Target, an archaeal ASCH domain-containing protein: MERINFDSEFVERIINGEKITTVRRGIKSYPVGRIVELTANGERFALAKVKKVVVKRVRELTDEDAIRDGFKSREELISALKRIYGDIRDDEFVTVVHFEVVK

Starting design, an 87-residue helical minibinder: GEEEEEDLEEQELLIRLLKKLTFKQFRILVKRSGISANTLQVVFQAIGFSEKKSMKFIRKAMKSGEFPAEDDEKVDRVVKLLKKILQ

Modelled complex:
Amino acid sequence: MERINFDSEFVERIINGEKITTVRRGIKSYPVGRIVELTANGERFALAKVKKVVVKRVRELTDEDAIRDGFKSREELISALKRIYGDIRDDEFVTVVHFEVVK
Amino acid sequence: GEEEEEDLEEQELLIRLLKKLTFKQFRILVKRSGISANTLQVVFQAIGFSEKKSMKFIRKAMKSGEFPAEDDEKVDRVVKLLKKILQ
Repeated sequence: MERINFDSEFVERIINGEKITTVRRGIKSYPVGRIVELTANGERFALAKVKKVVVKRVRELTDEDAIRDGFKSREELISALKRIYGDIRDDEFVTVVHFEVVK
Repeated sequence: GEEEEEDLEEQELLIRLLKKLTFKQFRILVKRSGISANTLQVVFQAIGFSEKKSMKFIRKAMKSGEFPAEDDEKVDRVVKLLKKILQ
């Protein structure tokens, strides 16, 4: 079973439905329509169905993308991406993975 | 770091090569590459297709019955780079 790992700070937001996407650096494929394990610190905390995968450039991220990702604004999302990935540029690709936690 | 800059360079090369393919070459890519629909759809989105259009094109091309088995150097180059980058 494939896995998507998260920093532990996001676990509660995912479990309570505030975070329904993850934004990953680069062009990456995910198994649309299949169940994956959500992990933090090497441990599964949930199962989720991959709903769809959207590829766009960083400059194309919107406030709506940020809200789905558990942030209040695009600016907060971009700040988080820079913290996680370092000097991520506006013209870089990101992959937005939409998921639904399985109850 | 330094490996991330090389990966970005290869991604941009892949995108440039993909954008130069003809419709016929995209059909060859879909039908003969052995690359999954999930991988192909993210690649097509990277060159400007919407998520919905990417899946529609792939599905239609896979259902197409007639496609000559022919070599294509540009498609082969794209396939090699795709497999290297996206595994």

The site on the target comprised a loop from Gly26 to Val32, a strand from Lys52 to Val55, and the nearby Arg25, Arg34, Glu92 and Phe93. Helix 3 of the binder lay across the loop and strand, while helices 1 and 5 also reached target Ile27. All structures and binding effects described here are a model's predictions, not measurements.

Each candidate was made from the reference, the best design up to that point, and compared with it.

## Candidate 1: Q45M

When it came to Q45M, predicted binding got much worse. Binder Gln45, in helix 3, had hydrogen-bonded to the backbone of target Val53 and Val55 while resting against Val54 and Val55. Methionine kept the packing but lacked the amide for those bonds. Their loss probably outweighed gains elsewhere, including a salt bridge from binder Glu51 to target Lys52.

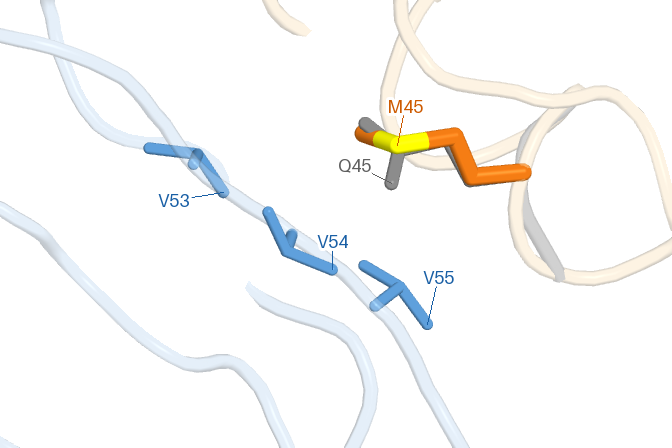
Q45M beside target Val53, Val54 and Val55, with the old side chain gray, the new one orange and the target's residues blue. In every panel, a dashed line is a polar contact in that particular model; only those that persist from model to model count as bonds in the text.

## Candidate 2: E12D

The predicted consequence of E12D was preserved binding. Binder Glu12, in helix 1, had formed a salt bridge with target Arg57, whereas the shorter aspartate made no lasting contact. The bridge therefore seemed dispensable. The starting design remained the reference.

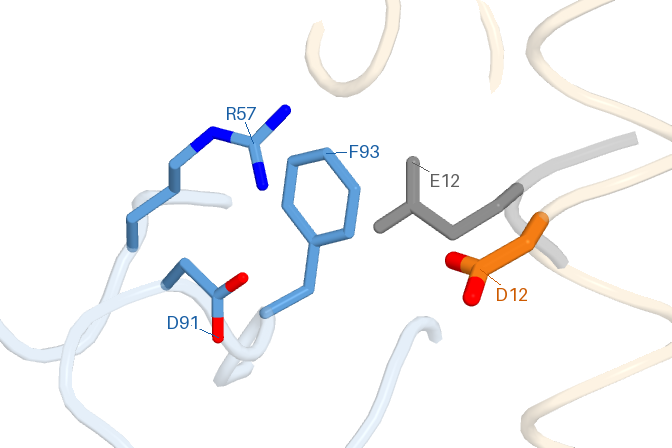
E12D with target Arg57, Asp91 and Phe93.

## Candidate 3: E12P/I15V/Q41L/A46I

In this binder, E12P/I15V/Q41L/A46I sharply reduced predicted binding, and no reliable complex emerged. Binder Ile15 and Ala46 had both lain against target Ile27 and Phe93, while Gln41 only grazed the site. Proline could have disrupted helix 1, or isoleucine crowded the space at position 46, but the effects could not be separated.

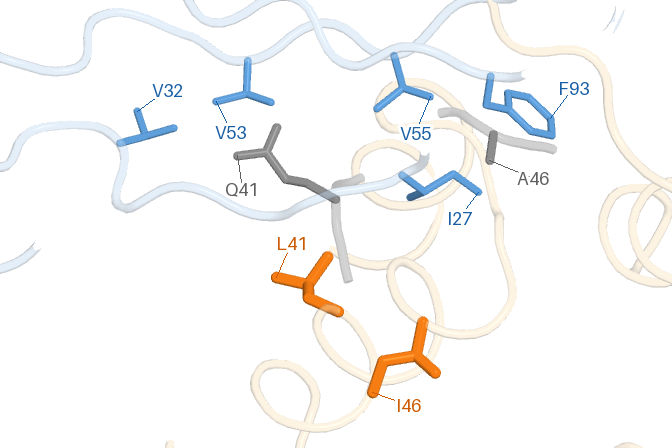
A46I and Q41L on the reference's pose, with target Ile27, Val32, Val53, Val55 and Phe93.

## Candidate 4: L8R/Q11E/N38D/L86V

L8R/Q11E/N38D/L86V appeared to improve binding in the model. Binder Asn38, in helix 3, had only brushed the target loop. Asp38 settled against target Tyr30 and Pro31, hydrogen-bonded to the Val32 backbone and paired its negative charge with Arg34.

In helix 1, Arg8 formed a salt bridge with target Glu92, which leucine had scarcely reached, although it also approached the like-charged Arg89. Binder Glu11 and Val86 touched target Ile27, as their predecessors had. No single edit could be credited, and all four entered the new reference.

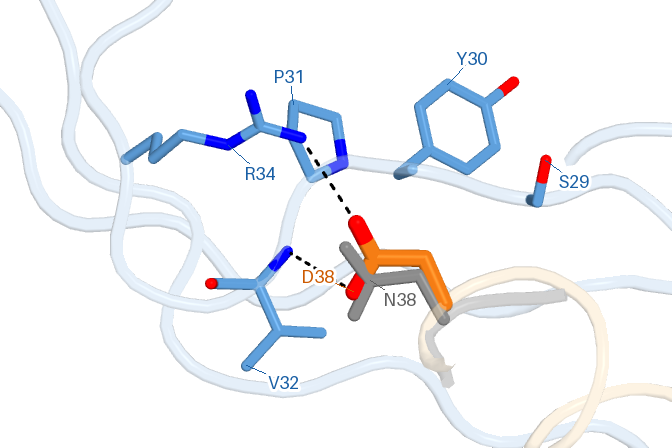
N38D with target Ser29, Tyr30, Pro31, Val32 and Arg34.

## Candidate 5: L82T

L82T was likely an improvement in predicted binding. Neither leucine nor the smaller, more polar threonine at this helix 5 position held a contact with the target, so the contacts did not explain the gain. The edit was carried forward.

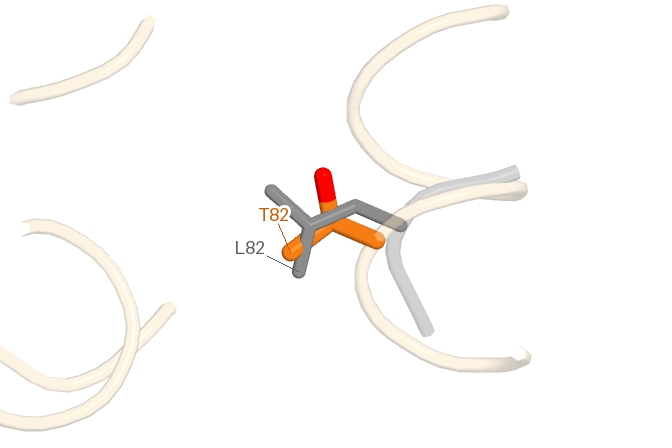
L82T, with no target residue close enough to be drawn.

## Candidate 6: E11R/I15S/Q45M/E51A

There was reason to expect that E11R/I15S/Q45M/E51A made binding much weaker. The model found no convincing pose. The edits reversed a charge beside target Ile27, shrank a hydrophobic side chain on Phe93, removed the amide at the strand and shortened binder Glu51, which had lain against target Lys52 and Val54. Q45M had been damaging alone and might have sufficed here.

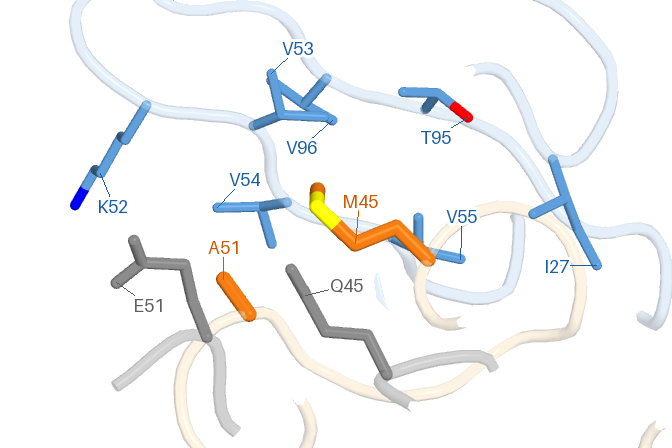
Q45M and E51A on the reference's pose, with target Ile27 and Lys52 through Val55 among the residues drawn.

## Candidate 7: K52E

With K52E, predicted binding stayed about where it was. The binder's own Lys52, in helix 4, had no persistent contact with the target, and neither did glutamate, which probably explained the tolerance for a reversed charge. The edit was not kept.

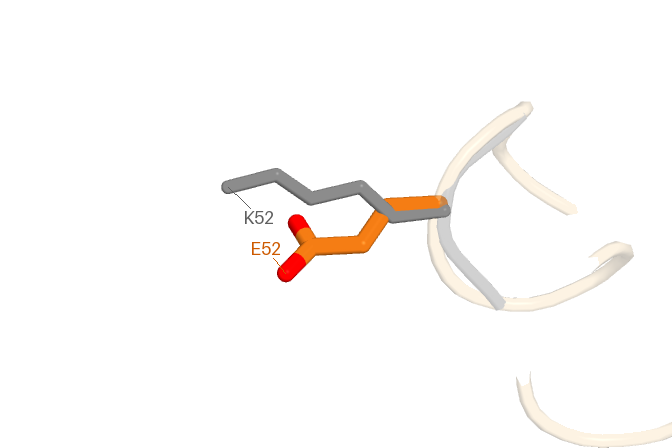
K52E, with no target residue near enough to be shown.

## Candidate 8: R8Q

The computed consequence of R8Q was essentially unchanged binding. Glutamine gave up the salt bridge to target Glu92, but also removed a positive charge from near target Arg25 and Arg89. Attraction and repulsion may have roughly cancelled. The reference retained Arg8.

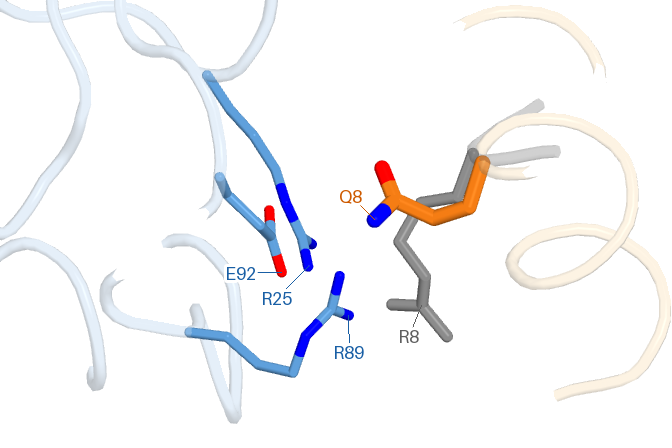
R8Q with target Arg25, Arg89 and Glu92.

## Candidate 9: T39A

In this binder, T39A did not appreciably alter predicted binding. Binder Thr39, in helix 3, had hydrogen-bonded to target Ser29, which alanine only skimmed. That bond apparently contributed little, perhaps because water could serve as a partner equally well. The reference was unchanged.

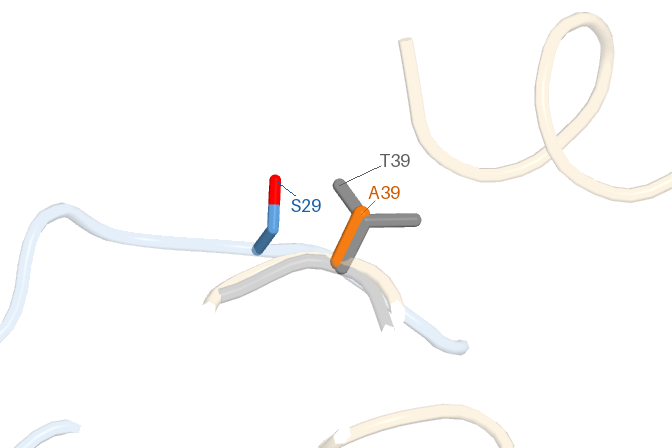
T39A beside target Ser29.

## Candidate 10: E11Q

E11Q appeared to have little effect on modelled binding. Restoring the original glutamine preserved the packing against target Ile27 and Phe93. The two side chains are similar in shape, which suggested that charge mattered little here. Glu11 stayed in the reference.

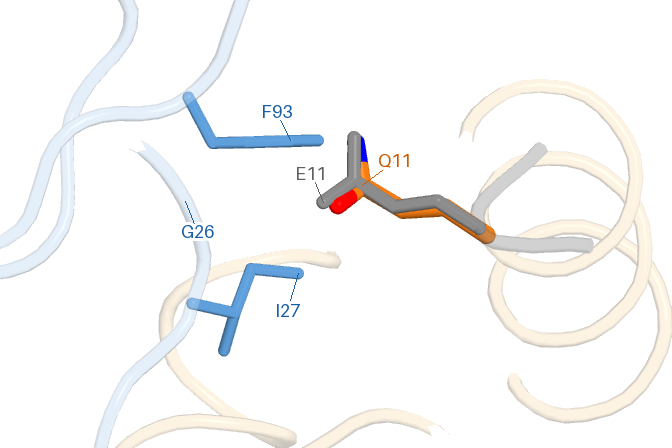
E11Q with target Gly26, Ile27 and Phe93.

## Candidate 11: A46W/E51F/V86A/Q87W

A46W/E51F/V86A/Q87W was likely a major setback, with no dependable complex predicted. Tryptophan replaced the small binder Ala46 against target Ile27 and Phe93, making crowding a plausible cause. However, the candidate also put aromatic rings beside the strand and at the binder's C-terminus, and trimmed Val86, which had touched target Lys28 and Ser29.

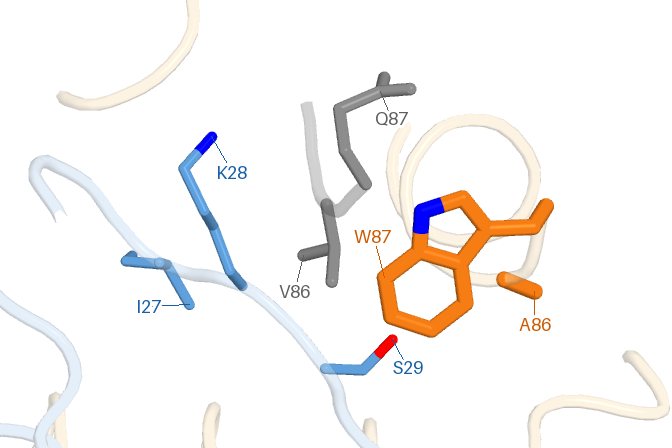
Q87W and V86A on the reference's pose, with target Ile27, Lys28 and Ser29.

## Candidate 12: Q45R

There was reason to expect that Q45R made binding far weaker. Like methionine, arginine still lay against target Val54 and Val55 but lost the backbone hydrogen bonds. Binder Ala46 also slipped off target Ile27, and Glu51 off Val54. A glutamine amide both donates and accepts hydrogen bonds, suiting an exposed strand edge, and mere length or polarity was apparently no substitute.

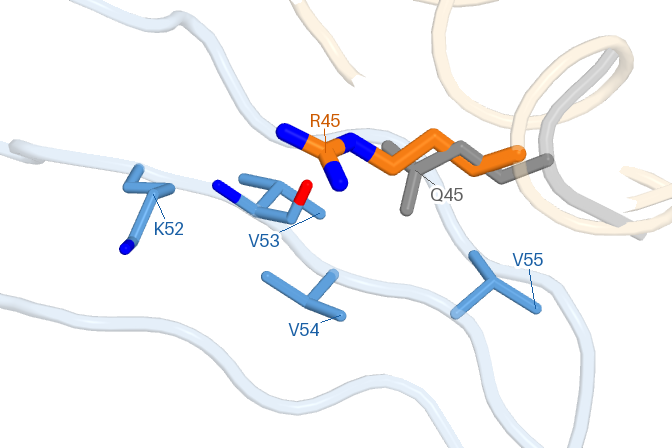
Q45R with target Lys52 through Val55.

## Candidate 13: T39E

When it came to T39E, predicted binding got better. Glutamate lost the hydrogen bond to target Ser29 and made only glancing contact, but new bonds appeared elsewhere. Binder Glu11 bonded to the backbone of target Ile27, the backbone of binder Ile85 to target Lys28, and that of binder Val86 to the Ser29 backbone.

Alanine had also removed the threonine's bond, without benefit, so that loss alone could not explain the gain. Glutamate may instead have favored a slightly different seating on the loop. This candidate became the reference.

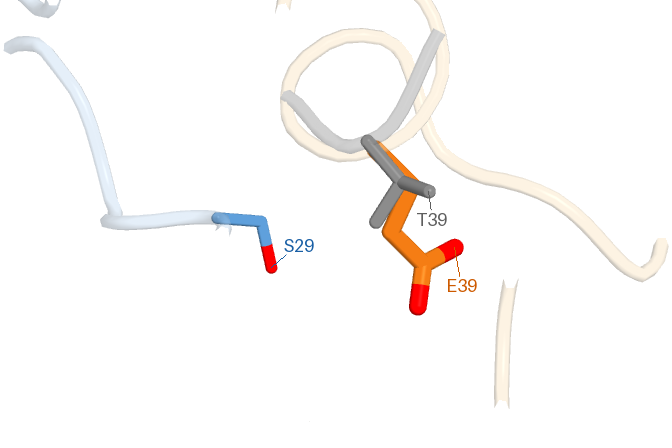
T39E beside target Ser29.

## Candidate 14: E11D/Q45L/E51M/V86N

The predicted consequence of E11D/Q45L/E51M/V86N was greatly weakened binding, without a trustworthy pose. Leucine could not reproduce the hydrogen bonds of binder Gln45, a likely cause given the earlier single edits. Shortening Glu11, removing the charge of Glu51 or making Val86 polar beside target Ile27 could also have contributed.

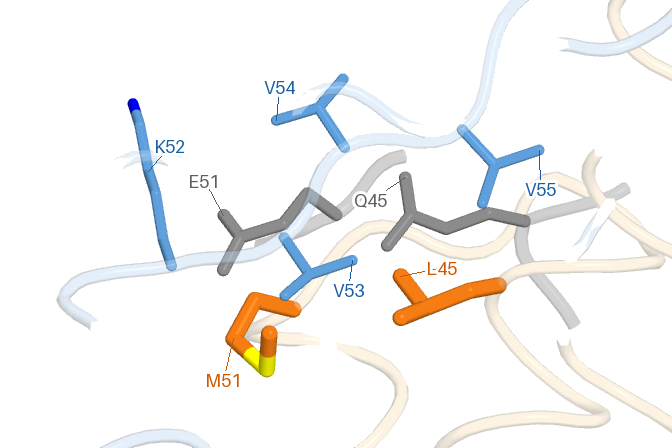
Q45L and E51M on the reference's pose, with target Lys52 through Val55.

## Candidate 15: E11G/E12N/V42L/A46R

In this binder, E11G/E12N/V42L/A46R severely reduced predicted binding, and the placement became uncertain. Glycine removed the side chain that had bonded to target Ile27, while Glu12 had no stable contact to lose. Leucine and arginine added bulk where helix 3 met the target, and arginine brought charge to a hydrophobic patch. No one cause could be isolated.

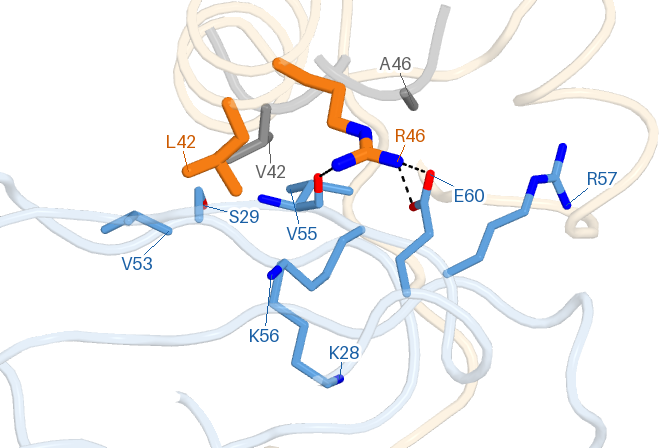
V42L and A46R, with nearby target residues including Lys28, Ser29, Val53, Val55 and Arg57.

## Candidate 16: V42A

V42A appeared to impair modelled binding severely. Binder Val42 had nestled among target Ile27, Lys28, Ser29 and Val55, linking loop and strand. With alanine, the model no longer settled on a pose. The valine's branched side chain probably filled a space central to the interface.

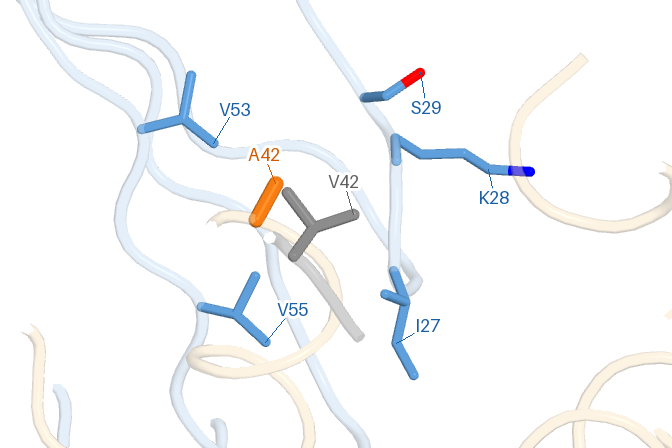
V42A on the reference's pose, with target Ile27, Lys28, Ser29, Val53 and Val55.

## Candidate 17: E4M/E5R/E11D/Q45L

E4M/E5R/E11D/Q45L was likely a large setback, and no credible complex was predicted. Binder Glu4 had only grazed target Arg25, and Glu5 had no regular partner. Suspicion thus fell on the edits shared with candidate 14, which altered side chains bonded to the target backbone at Ile27, Val53 and Val55.

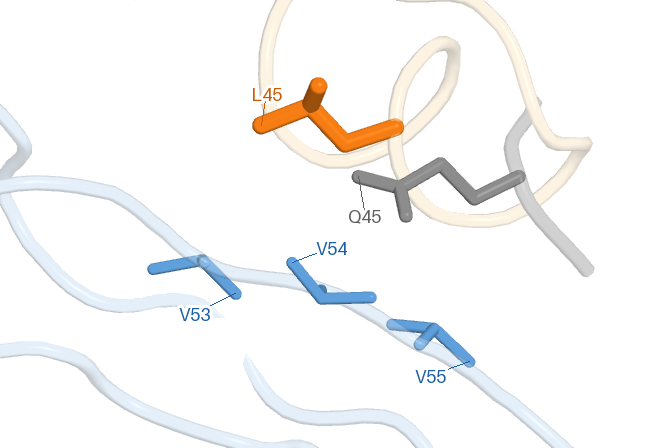
Q45L with target Val53, Val54 and Val55.

## Candidate 18: Q41Y/E51I/I85Q/Q87F

There was reason to expect that Q41Y/E51I/I85Q/Q87F made binding much weaker. The pose was again unresolved. Tyrosine added bulk near target Val32 and Val53, and isoleucine replaced an acid beside target Lys52. Binder Ile85 and Gln87 had bonded to target Lys28 through their backbones, so any harm from those edits may have been indirect. The earlier contacts did not single out a cause.

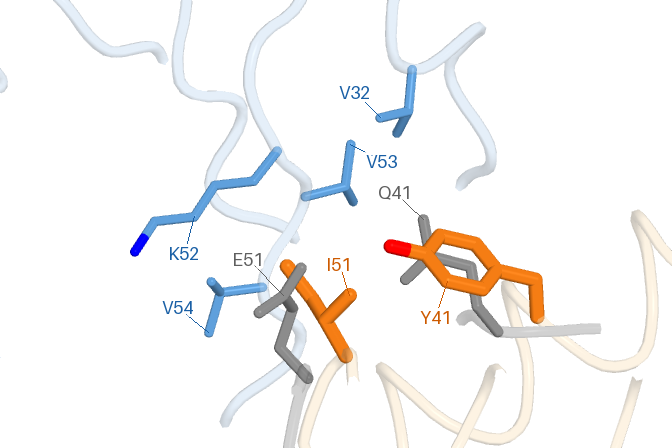
E51I and Q41Y on the reference's pose, with target Val32, Lys52, Val53 and Val54.

## The resulting design

The best design was candidate 13, carrying L8R/Q11E/N38D/T39E/L82T/L86V. It had a confidently modelled interface and was predicted to bind far better than the starting design.

Final sequence: GEEEEEDREEEELLIRLLKKLTFKQFRILVKRSGISADELQVVFQAIGFSEKKSMKFIRKAMKSGEFPAEDDEKVDRVVKLTKKIVQ

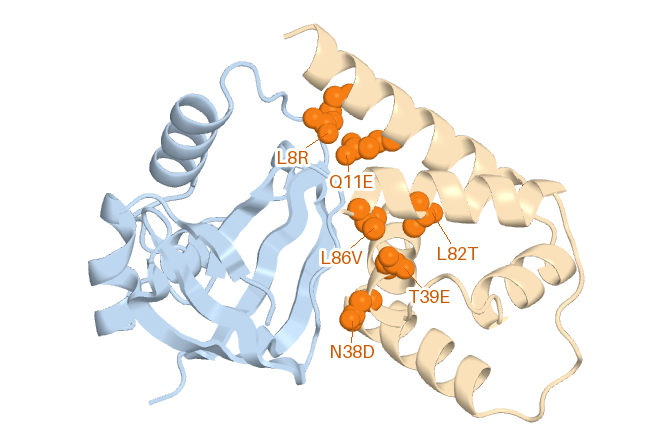
The whole final complex, with the target pale blue, the binder pale orange and side chains that differ from the start as orange spheres.

## What the predictions favored

The clearest preferences lay in binder helix 3: glutamine at position 45, to hydrogen-bond with the backbone of target Val53 and Val55, and valine at 42, to fit between loop and strand. A small Ala46 against target Ile27 and Phe93 also seemed suitable, though larger residues were tried only alongside other edits.

Around this core, the best model placed binder Asp38 against target Arg34 and the Val32 backbone, Glu51 against Lys52 and Val54, and Glu11 and the backbone of residues 85 to 87 against the loop. The individual contributions of these contacts remained uncertain. Glu39 and Thr82 each improved predicted binding despite little or no direct contact, whereas the substitutions tried singly at binder positions 8, 11, 12 and 52 mattered little.

The predictions argued against replacing Gln45 or shrinking Val42 and, more tentatively, against adding bulk at position 46.